Antibody Fv variants against Neisseria ClpS

The target is the ATP-dependent Clp protease adapter protein ClpS from Neisseria.

Target sequence: MGHAMTAQHQSDTLLHRLNTLPPKRYGVFLLNDDYTTMEFVVEILTEIFMLGQEQAVAVMLSVHHEGKGLCGTYTRDIAQTKQQQVMQRAKAEGHPLQCIVEEI

Starting Fv: VH: QVQLVQSGAEVKKPGASVKVSCKASGYSFKYSALHWVRQAPGQGLEWMGRINTHKGTAKYAPRLQDRVTMTRDTSTSTVYMELSSLRSEDTAVYYCARYGNMSIGYWGQGTTVTVSS VL: DVVMTQSPLSLPVTLGQPASISCKSSQSLLFGIDITFLNWFQQRPGQSPRRLIYENSKRASGVPDRFSGSGSGTDFTLKISRVEAEDVGVYYCMQLGPYPLTFGQGTRLEIK

In silico complex, binder last:
């Protein structure tokens, strides 16, 4: 007697094949607002994104002078978690800093 | 590749205004900023200001803040610099420029503005 | 405003010889422990400025290793170990810290 795969089993198998494709990558960016201090931006980058000091300053200068800075590249769920952490910290400390997630 | 293409040369009389355009391509314009720098003939570089393309807000050099206005049009990926009440000392090449790789690394070709009677 | 002062303003140099350009800032350009908000640009005749050095001492991509930057705090130096004909132009230091962004007056390098 042969085994017939259930619709749920076939759906799981298809999902597994899709999951072997490279996951989409998302960039987390800080946006310039001209009010958030340089020191706070570096703090965010070192504490939330685990950047070293030199890299954190480089990204902070991009935010300040280029208009946005790439904090890191992640899968969607991690990128959204990082974004939420930034927005919550900025609000708590009274900074208007915006953080966006974009597929890259 | 990042490209910044500026409008053509202009000849103006004292007291007039000039509006120079800078069309950006090769990167995401929406969440960025562009700088303006000018250079009078035989002189050094002077930073004029920077516009945030997301919010449309700008920071201006204090020496120019009463006469300079920067704007953008996101639908055309273009920024504008307008300098009013022109004087002969405003004769210069006007550059738009973009920060990248830890420096002001991308420059337009320059727009010559000549102010003469 | 942070005032950037270059010397000399004119620098005639014999081909193959070294050149040195000084830049002084009116306040420290150090951020944190070791990041310096100082850049150097080269402007060849008839061209837009070109970045040379960022963070005081780091060469931008495509810049020959005969160019080097050094210094700290408020005193900075650009050196060219052996001047070549293509090095003719004006050299600017620039600070990237507080607005307004400010440049030195420029140093015109010429072959004598």
């Amino acid at each position: 007697m042969g085994h017939a795969m259930t619709a749920q089993h076939q759906s799981d198998t298809l999902l597994h094949r899709l999951n072997t494709l490279p996951p989409k990558r998302y960039g987390v960016f800080l946006l310039n607002d001209d009010y958030t201090t340089m020191e706070f931006v570096v703090e965010i980058l070192t504490e939330i994104f685990m950047l070293g000091q030199e890299q954190a300053v480089a990204v902070m200068l991009s935010v300040h002078h280029e208009g946005k800075g790439l904090c890191g590249t992640y899968t969607r769920d991690i990128a959204q978690t990082k974004q939420q952490q930034v927005m919550q910290r900025a609000k708590a400390e009274g900074h208007p800093l915006q953080c966006i997630v974009e597929e890259i | 590749q990042v490209q910044l293409v500026q409008s053509g040369a202009e000849v103006k009389k004292p007291g007039a205004s000039v509006k120079v355009s800078c069309k950006a391509s090769g990167y995401s314009f929406k969440y960025s900023a562009l700088h303006w720098v000018r250079q009078a003939p035989g002189q050094g570089l002077e930073w004029m200001g920077r516009i945030n393309t997301h919010k449309g807000t700008a920071k201006y050099a204090p020496r120019l803040q009463d006469r300079v206005t920067m704007t953008r049009d996101t639908s055309t990926s273009t920024v504008y610099m307008e300098l009013s009440s022109l004087r002969s000392e405003d004769t210069a090449v006007y550059y738009c420029a973009r920060y990248g790789n830890m420096s002001i690394g991308y420059w337009g070709q320059g727009t010559t503005v000549t102010v003469s009677s | 405003d942070v005032v950037m002062t270059q010397s000399p303003l004119s620098l005639p140099v014999t081909l193959g010889q070294p050149a040195s350009i000084s830049c002084k800032s009116s306040q420290s350009l150090l951020f944190g422990i070791d990041i310096t908000f100082l850049n150097w640009f080269q402007q060849r005749p008839g061209q837009s400025p070109r970045r040379l050095i960022y963070e005081n001492s780091k060469r931008a991509s495509g810049v020959p290793d005969r160019f080097s930057g050094s210094g700290s705090g408020t005193d900075f130096t650009l050196k060219i170990s052996r001047v070549e004909a293509e090095d003719v132009g004006v050299y600017y230091c620039m600070q990237l810290g507080p607005y307004p962004l400010t440049f030195g007056q420029g140093t015109r390098l010429e072959i004598k």

All structures are predicted, and every outcome is computed from them rather than measured.

The first mutant carries VH A33G in CDR-H1 (numbering is sequential along each chain, and VH or VL marks binder residues). The alanine forms a backbone-to-backbone hydrogen bond with target Glu66. The modelled interface deteriorates sharply, and no reliable binding pose emerges. Glycine has the same backbone groups, so the cause may be added flexibility or the missing methyl group. The starting design remains the current lead.

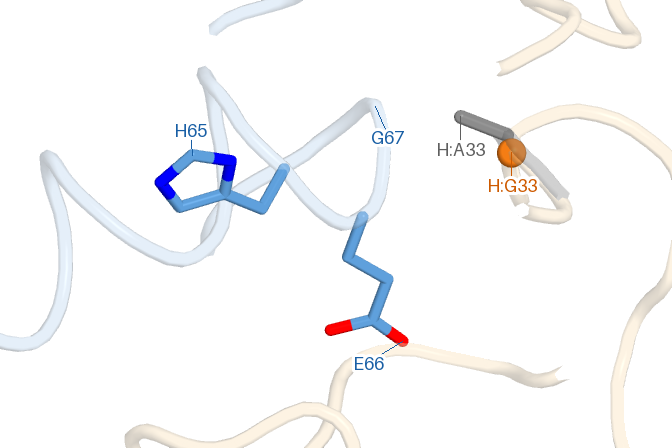
VH A33G beside target His65, Glu66 and Gly67, with the old side chain in gray, the new in orange and target residues in blue. Throughout, dashed lines are the polar contacts of just the one model drawn; the discussion ignores those that don't recur across predictions.

VL G97L replaces a CDR-L3 glycine that only grazes target Met38 and His65. The modelled interface improves, and this mutant becomes the current lead. The leucine rests against Met38, while VL Phe31 loses its contacts with target Met38, Val42 and Met60. The new side chain probably gives the nonpolar methionine a better-placed partner.

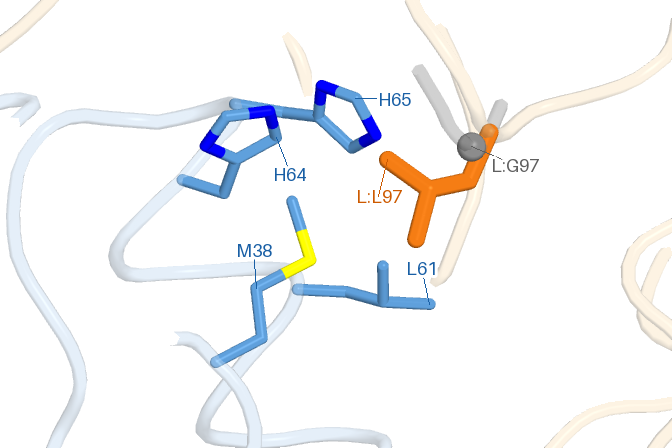
VL G97L with target Met38, Leu61, His64 and His65.

VH A33L/N52K changes the alanine, which bonds to and lies against target Glu66, and a CDR-H2 asparagine that hydrogen-bonds to the backbone of target Asn32. The modelled interface deteriorates severely, leaving the Fv's placement uncertain. Longer side chains could crowd these close approaches to the target backbone, although neither swap is tested alone.

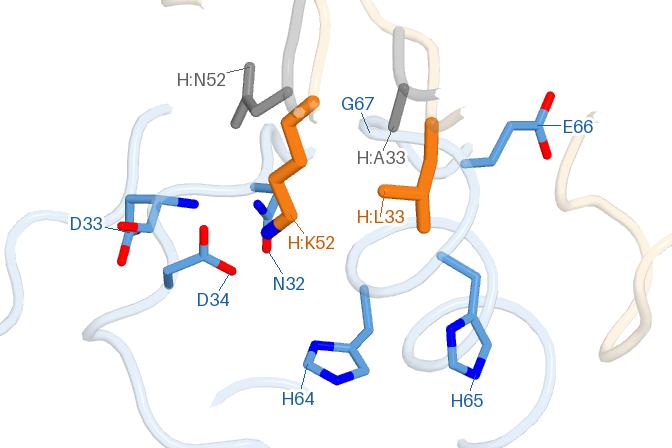
VH A33L/N52K overlaid on the current lead's pose, near target Asn32 and Glu66.

In VH S28Q/Y99D, the original CDR-H1 serine brushes target Lys68, and the CDR-H3 tyrosine lies across target Leu61, Ser62, His65 and Glu66. A large deterioration of the modelled interface follows, with no dependable pose. Aspartate would remove the ring and bring a negative charge near Glu66, a plausible cause that cannot be separated from the serine swap.

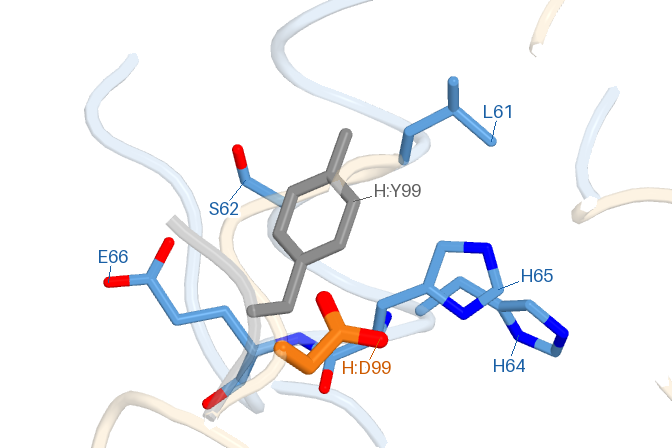
VH Y99D overlaid on the current lead's pose, with target Leu61, Ser62, His65 and Glu66.

The next mutant is VH H35E/G100K. The histidine sits against target His65 and hydrogen-bonds to its backbone, while the glycine has marginal contact with target Glu66. The modelled interface deteriorates greatly, and the contacts can no longer be assigned. Glutamate may be unable to donate the hydrogen bond, or lysine may not fit where the glycine was.

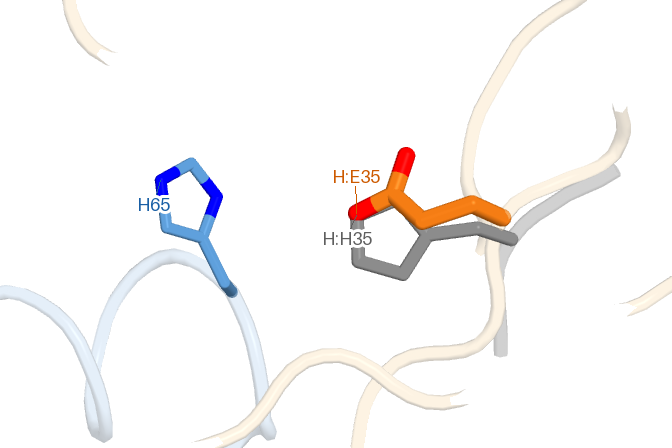
VH H35E overlaid on the current lead's pose, beside target His65.

VH Y31D/A33H replaces a CDR-H1 tyrosine that touches target Leu31, Lys68 and Ile100, along with the alanine at target Glu66. Here the modelled interface deteriorates steeply and has no settled arrangement. Lost nonpolar packing and crowding by the histidine are both possible reasons.

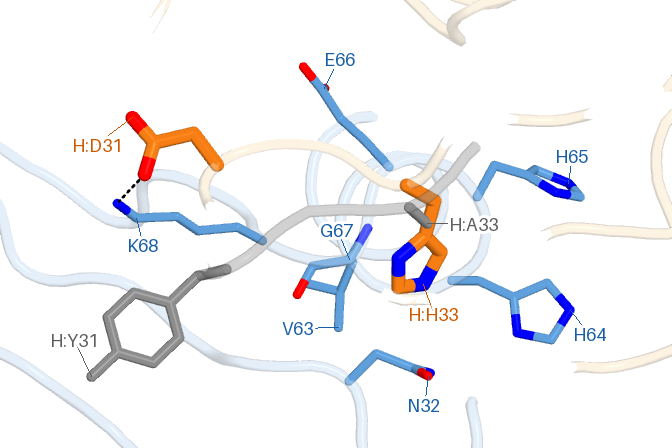
VH Y31D/A33H with target Asn32, His65, Glu66 and Lys68.

VH R50T removes a CDR-H2 arginine that forms a salt bridge with target Asp34 and a hydrogen bond to the backbone of target His64. With this swap alone, the modelled interface deteriorates drastically and the Fv cannot be placed reliably. Threonine is short and uncharged, so it presumably replaces neither interaction.

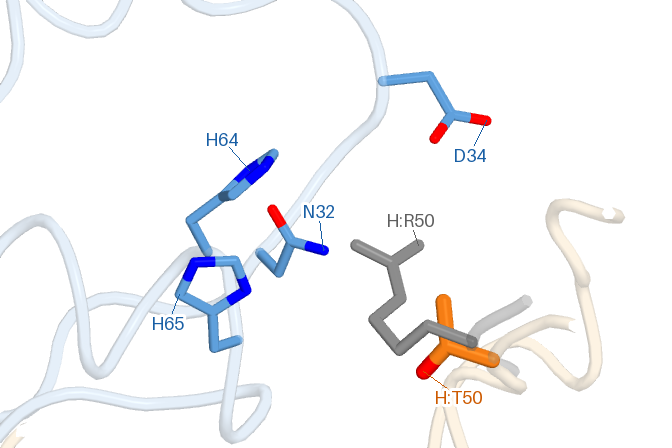
VH R50T with target Asn32, Asp34, His64 and His65.

VH T53V/M102N alters a CDR-H2 threonine without lasting target contact and a CDR-H3 methionine that leans on target Ala58 and Leu61. The modelled interface improves, and both swaps join VL G97L in the current lead. The valine makes no consistent contact either, and the asparagine only skims target Ala58 and Ser62. These contacts do not explain the gain, and neither swap can be credited separately.

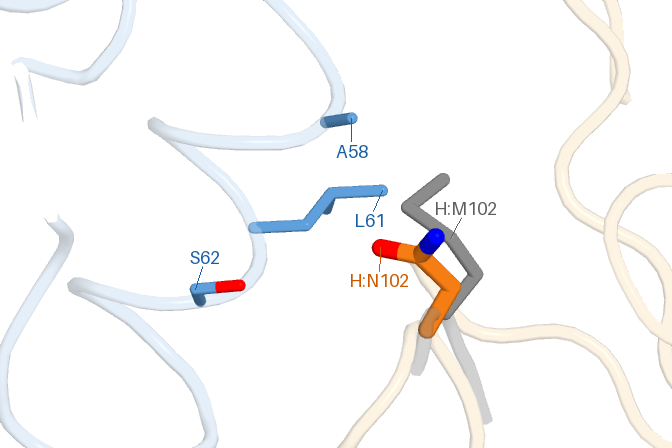
VH M102N with target Ala58, Leu61 and Ser62.

VH Y31M exchanges the tyrosine that, in the current lead, covers Leu31 and Ile100 on the target's strands. The modelled interface deteriorates sharply. Methionine still reaches Leu31 but loses Ile100, which suggests that a broad, rigid ring spans this patch better than a flexible nonpolar chain.

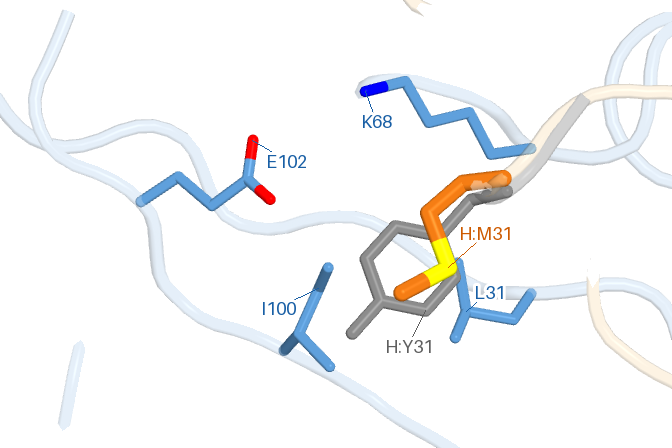
VH Y31M with target Leu31, Lys68, Ile100 and Glu102.

VL L38V shortens a CDR-L1 leucine that has no regular contact with the target. The modelled interface holds about level, and the swap is not kept. The valine also stays off the target. Elsewhere, VH Lys55 gains contact with target Asp33, VL Ile33 meets target Gln53, and VL Phe31 trades target Val57 for Glu39, apparently with little net effect.

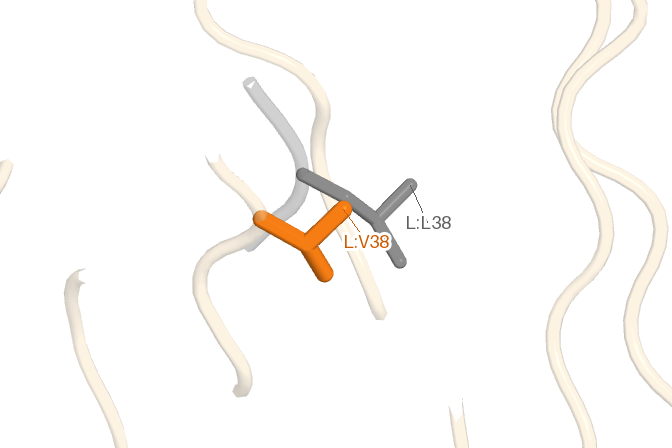
VL L38V, with no target residue near enough to be drawn.

VL L97H puts histidine in place of the leucine resting on target Met38. The modelled interface is essentially unchanged, so the current lead retains leucine. Histidine also lies against Met38, and VL Leu101 picks up contact with target His65. Taken with the glycine comparison, this implies that reaching Met38 matters more than the exact chemistry of the side chain.

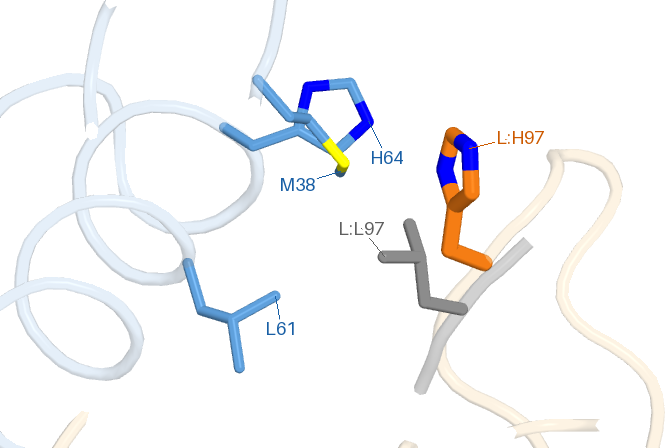
VL L97H with target Met38, Leu61 and His64.

VH N52D/R98Y changes the asparagine bonded to the backbone of target Asn32 and the CDR-H3 arginine that forms a salt bridge with target Glu66. The modelled interface deteriorates. The aspartate hydrogen-bonds to Asn32, and the tyrosine both touches and hydrogen-bonds to Glu66. VL Leu101 gains contact with target His65, while VH Lys59 leaves target Asp34. The pair removes a salt bridge and makes the binder more negative beside acidic target residues, which may explain the loss, though each swap's share is unknown.

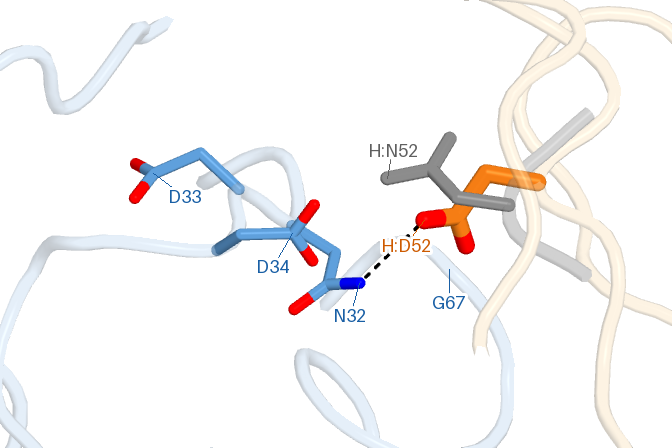
VH N52D with target Asn32, Asp33, Asp34 and Gly67.

VH Y99K replaces the tyrosine lying along the target helix at Leu61, Ser62, His65 and Glu66. The modelled interface deteriorates severely, and the prediction offers no trustworthy pose. Lysine could in principle pair with Glu66, but a complementary charge seems a poor substitute for the ring's packing surface.

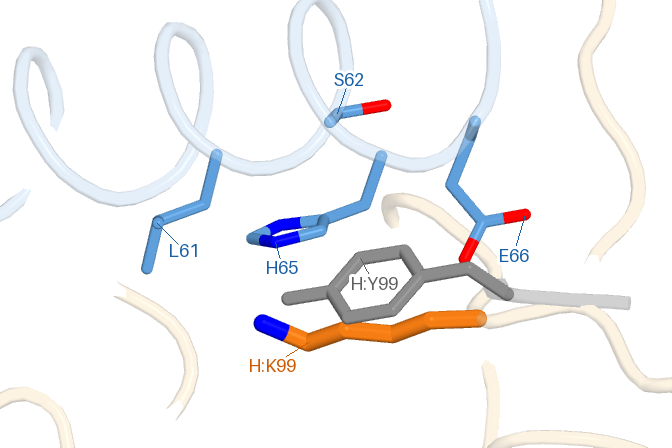
VH Y99K with target Leu61, Ser62, His65 and Glu66.

VH S28Y enlarges the serine that makes glancing contact with target Lys68. The result is a deterioration of the modelled interface. Tyrosine only brushes target Lys68 and Glu102, adding bulk with little packing, and the contacts give no clear reason for the decline.

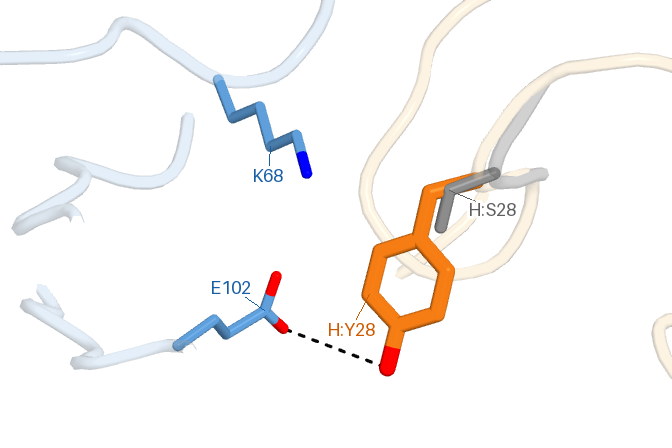
VH S28Y with target Lys68 and Glu102.

VH Y99L/VL L96F changes the tyrosine on the target helix and a CDR-L3 leucine whose backbone hydrogen-bonds to target His65. The modelled interface deteriorates greatly, with the binding geometry left unresolved. Leucine may cover too little of the helix, or phenylalanine may crowd the surroundings of His65; this mutant cannot distinguish the two.

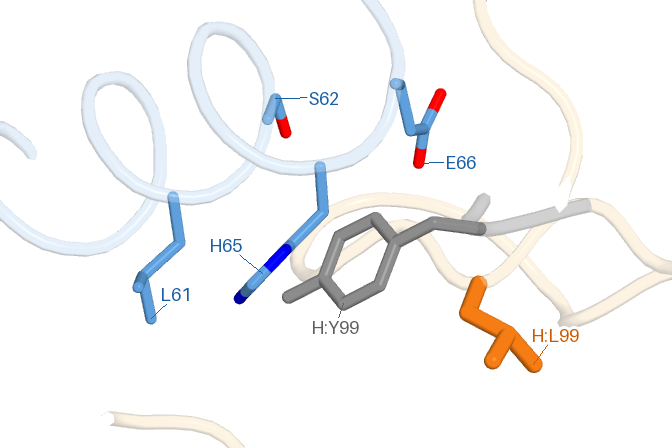
VH Y99L with target Leu61, Ser62, His65 and Glu66.

VH Y99R substitutes arginine for the same tyrosine over target Leu61, Ser62, His65 and Glu66. The modelled interface deteriorates by a wide margin, and no convincing pose remains. Even arginine's flat, charged end appears unable to stand in for the ring, in line with the aspartate, lysine and leucine mutants.

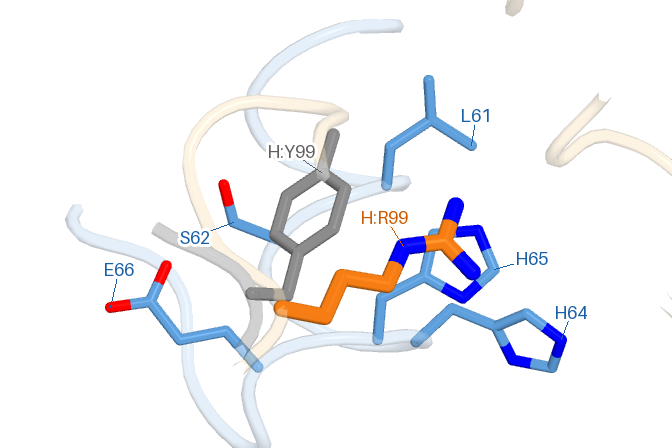
VH Y99R overlaid on the current lead's pose, with target Leu61, Ser62, His65 and Glu66.

The best design of the series carries VH T53V/M102N and VL G97L. Its interface is predicted with confidence and ranks far above that of the starting design.

Final Fv: VH: QVQLVQSGAEVKKPGASVKVSCKASGYSFKYSALHWVRQAPGQGLEWMGRINVHKGTAKYAPRLQDRVTMTRDTSTSTVYMELSSLRSEDTAVYYCARYGNNSIGYWGQGTTVTVSS VL: DVVMTQSPLSLPVTLGQPASISCKSSQSLLFGIDITFLNWFQQRPGQSPRRLIYENSKRASGVPDRFSGSGSGTDFTLKISRVEAEDVGVYYCMQLLPYPLTFGQGTRLEIK

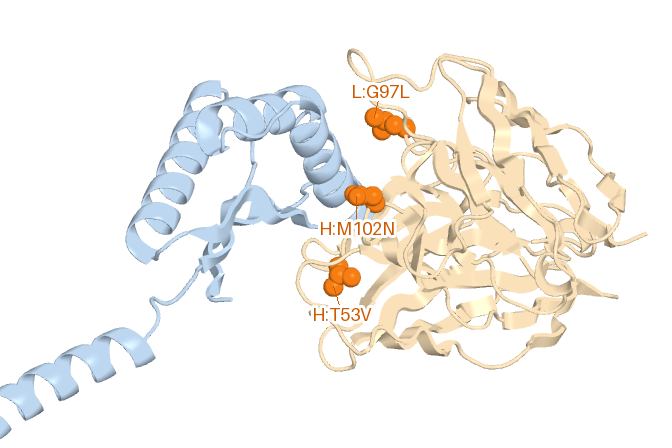
The final complex, with the target in pale blue, the binder in pale orange and side chains that differ from the start as orange spheres.

The predictions favor a binder that surrounds the target helix from Leu61 to Glu66. VH Tyr99 lays an aromatic ring along it, and VH Ala33 offers a small side chain where the backbones meet at Glu66. VH His35, VL Tyr99 and the backbone of VL Leu96 supply hydrogen bonds around target His64 and His65. Positive side chains suit the nearby acids, with VH Arg50 at target Asp34 and VH Arg98 at target Glu66, although only the former is tested alone. VH Asn52 provides a neutral partner for the backbone of target Asn32.

On the nonpolar patches, the models prefer the ring of VH Tyr31 across target Leu31 and Ile100, and a side chain at VL position 97 that reaches target Met38, where leucine and histidine serve about equally. VH Val53 and VH Asn102 are favored as a pair, for reasons the contacts leave open. The predictions argue against non-aromatic replacements for VH Tyr31 or VH Tyr99, loss of VH Arg50, glycine at VH position 33 and tyrosine at VH position 28. On the weaker evidence of combined swaps, they also disfavor bulk at VH position 33 and new negative charge facing the target's acidic residues.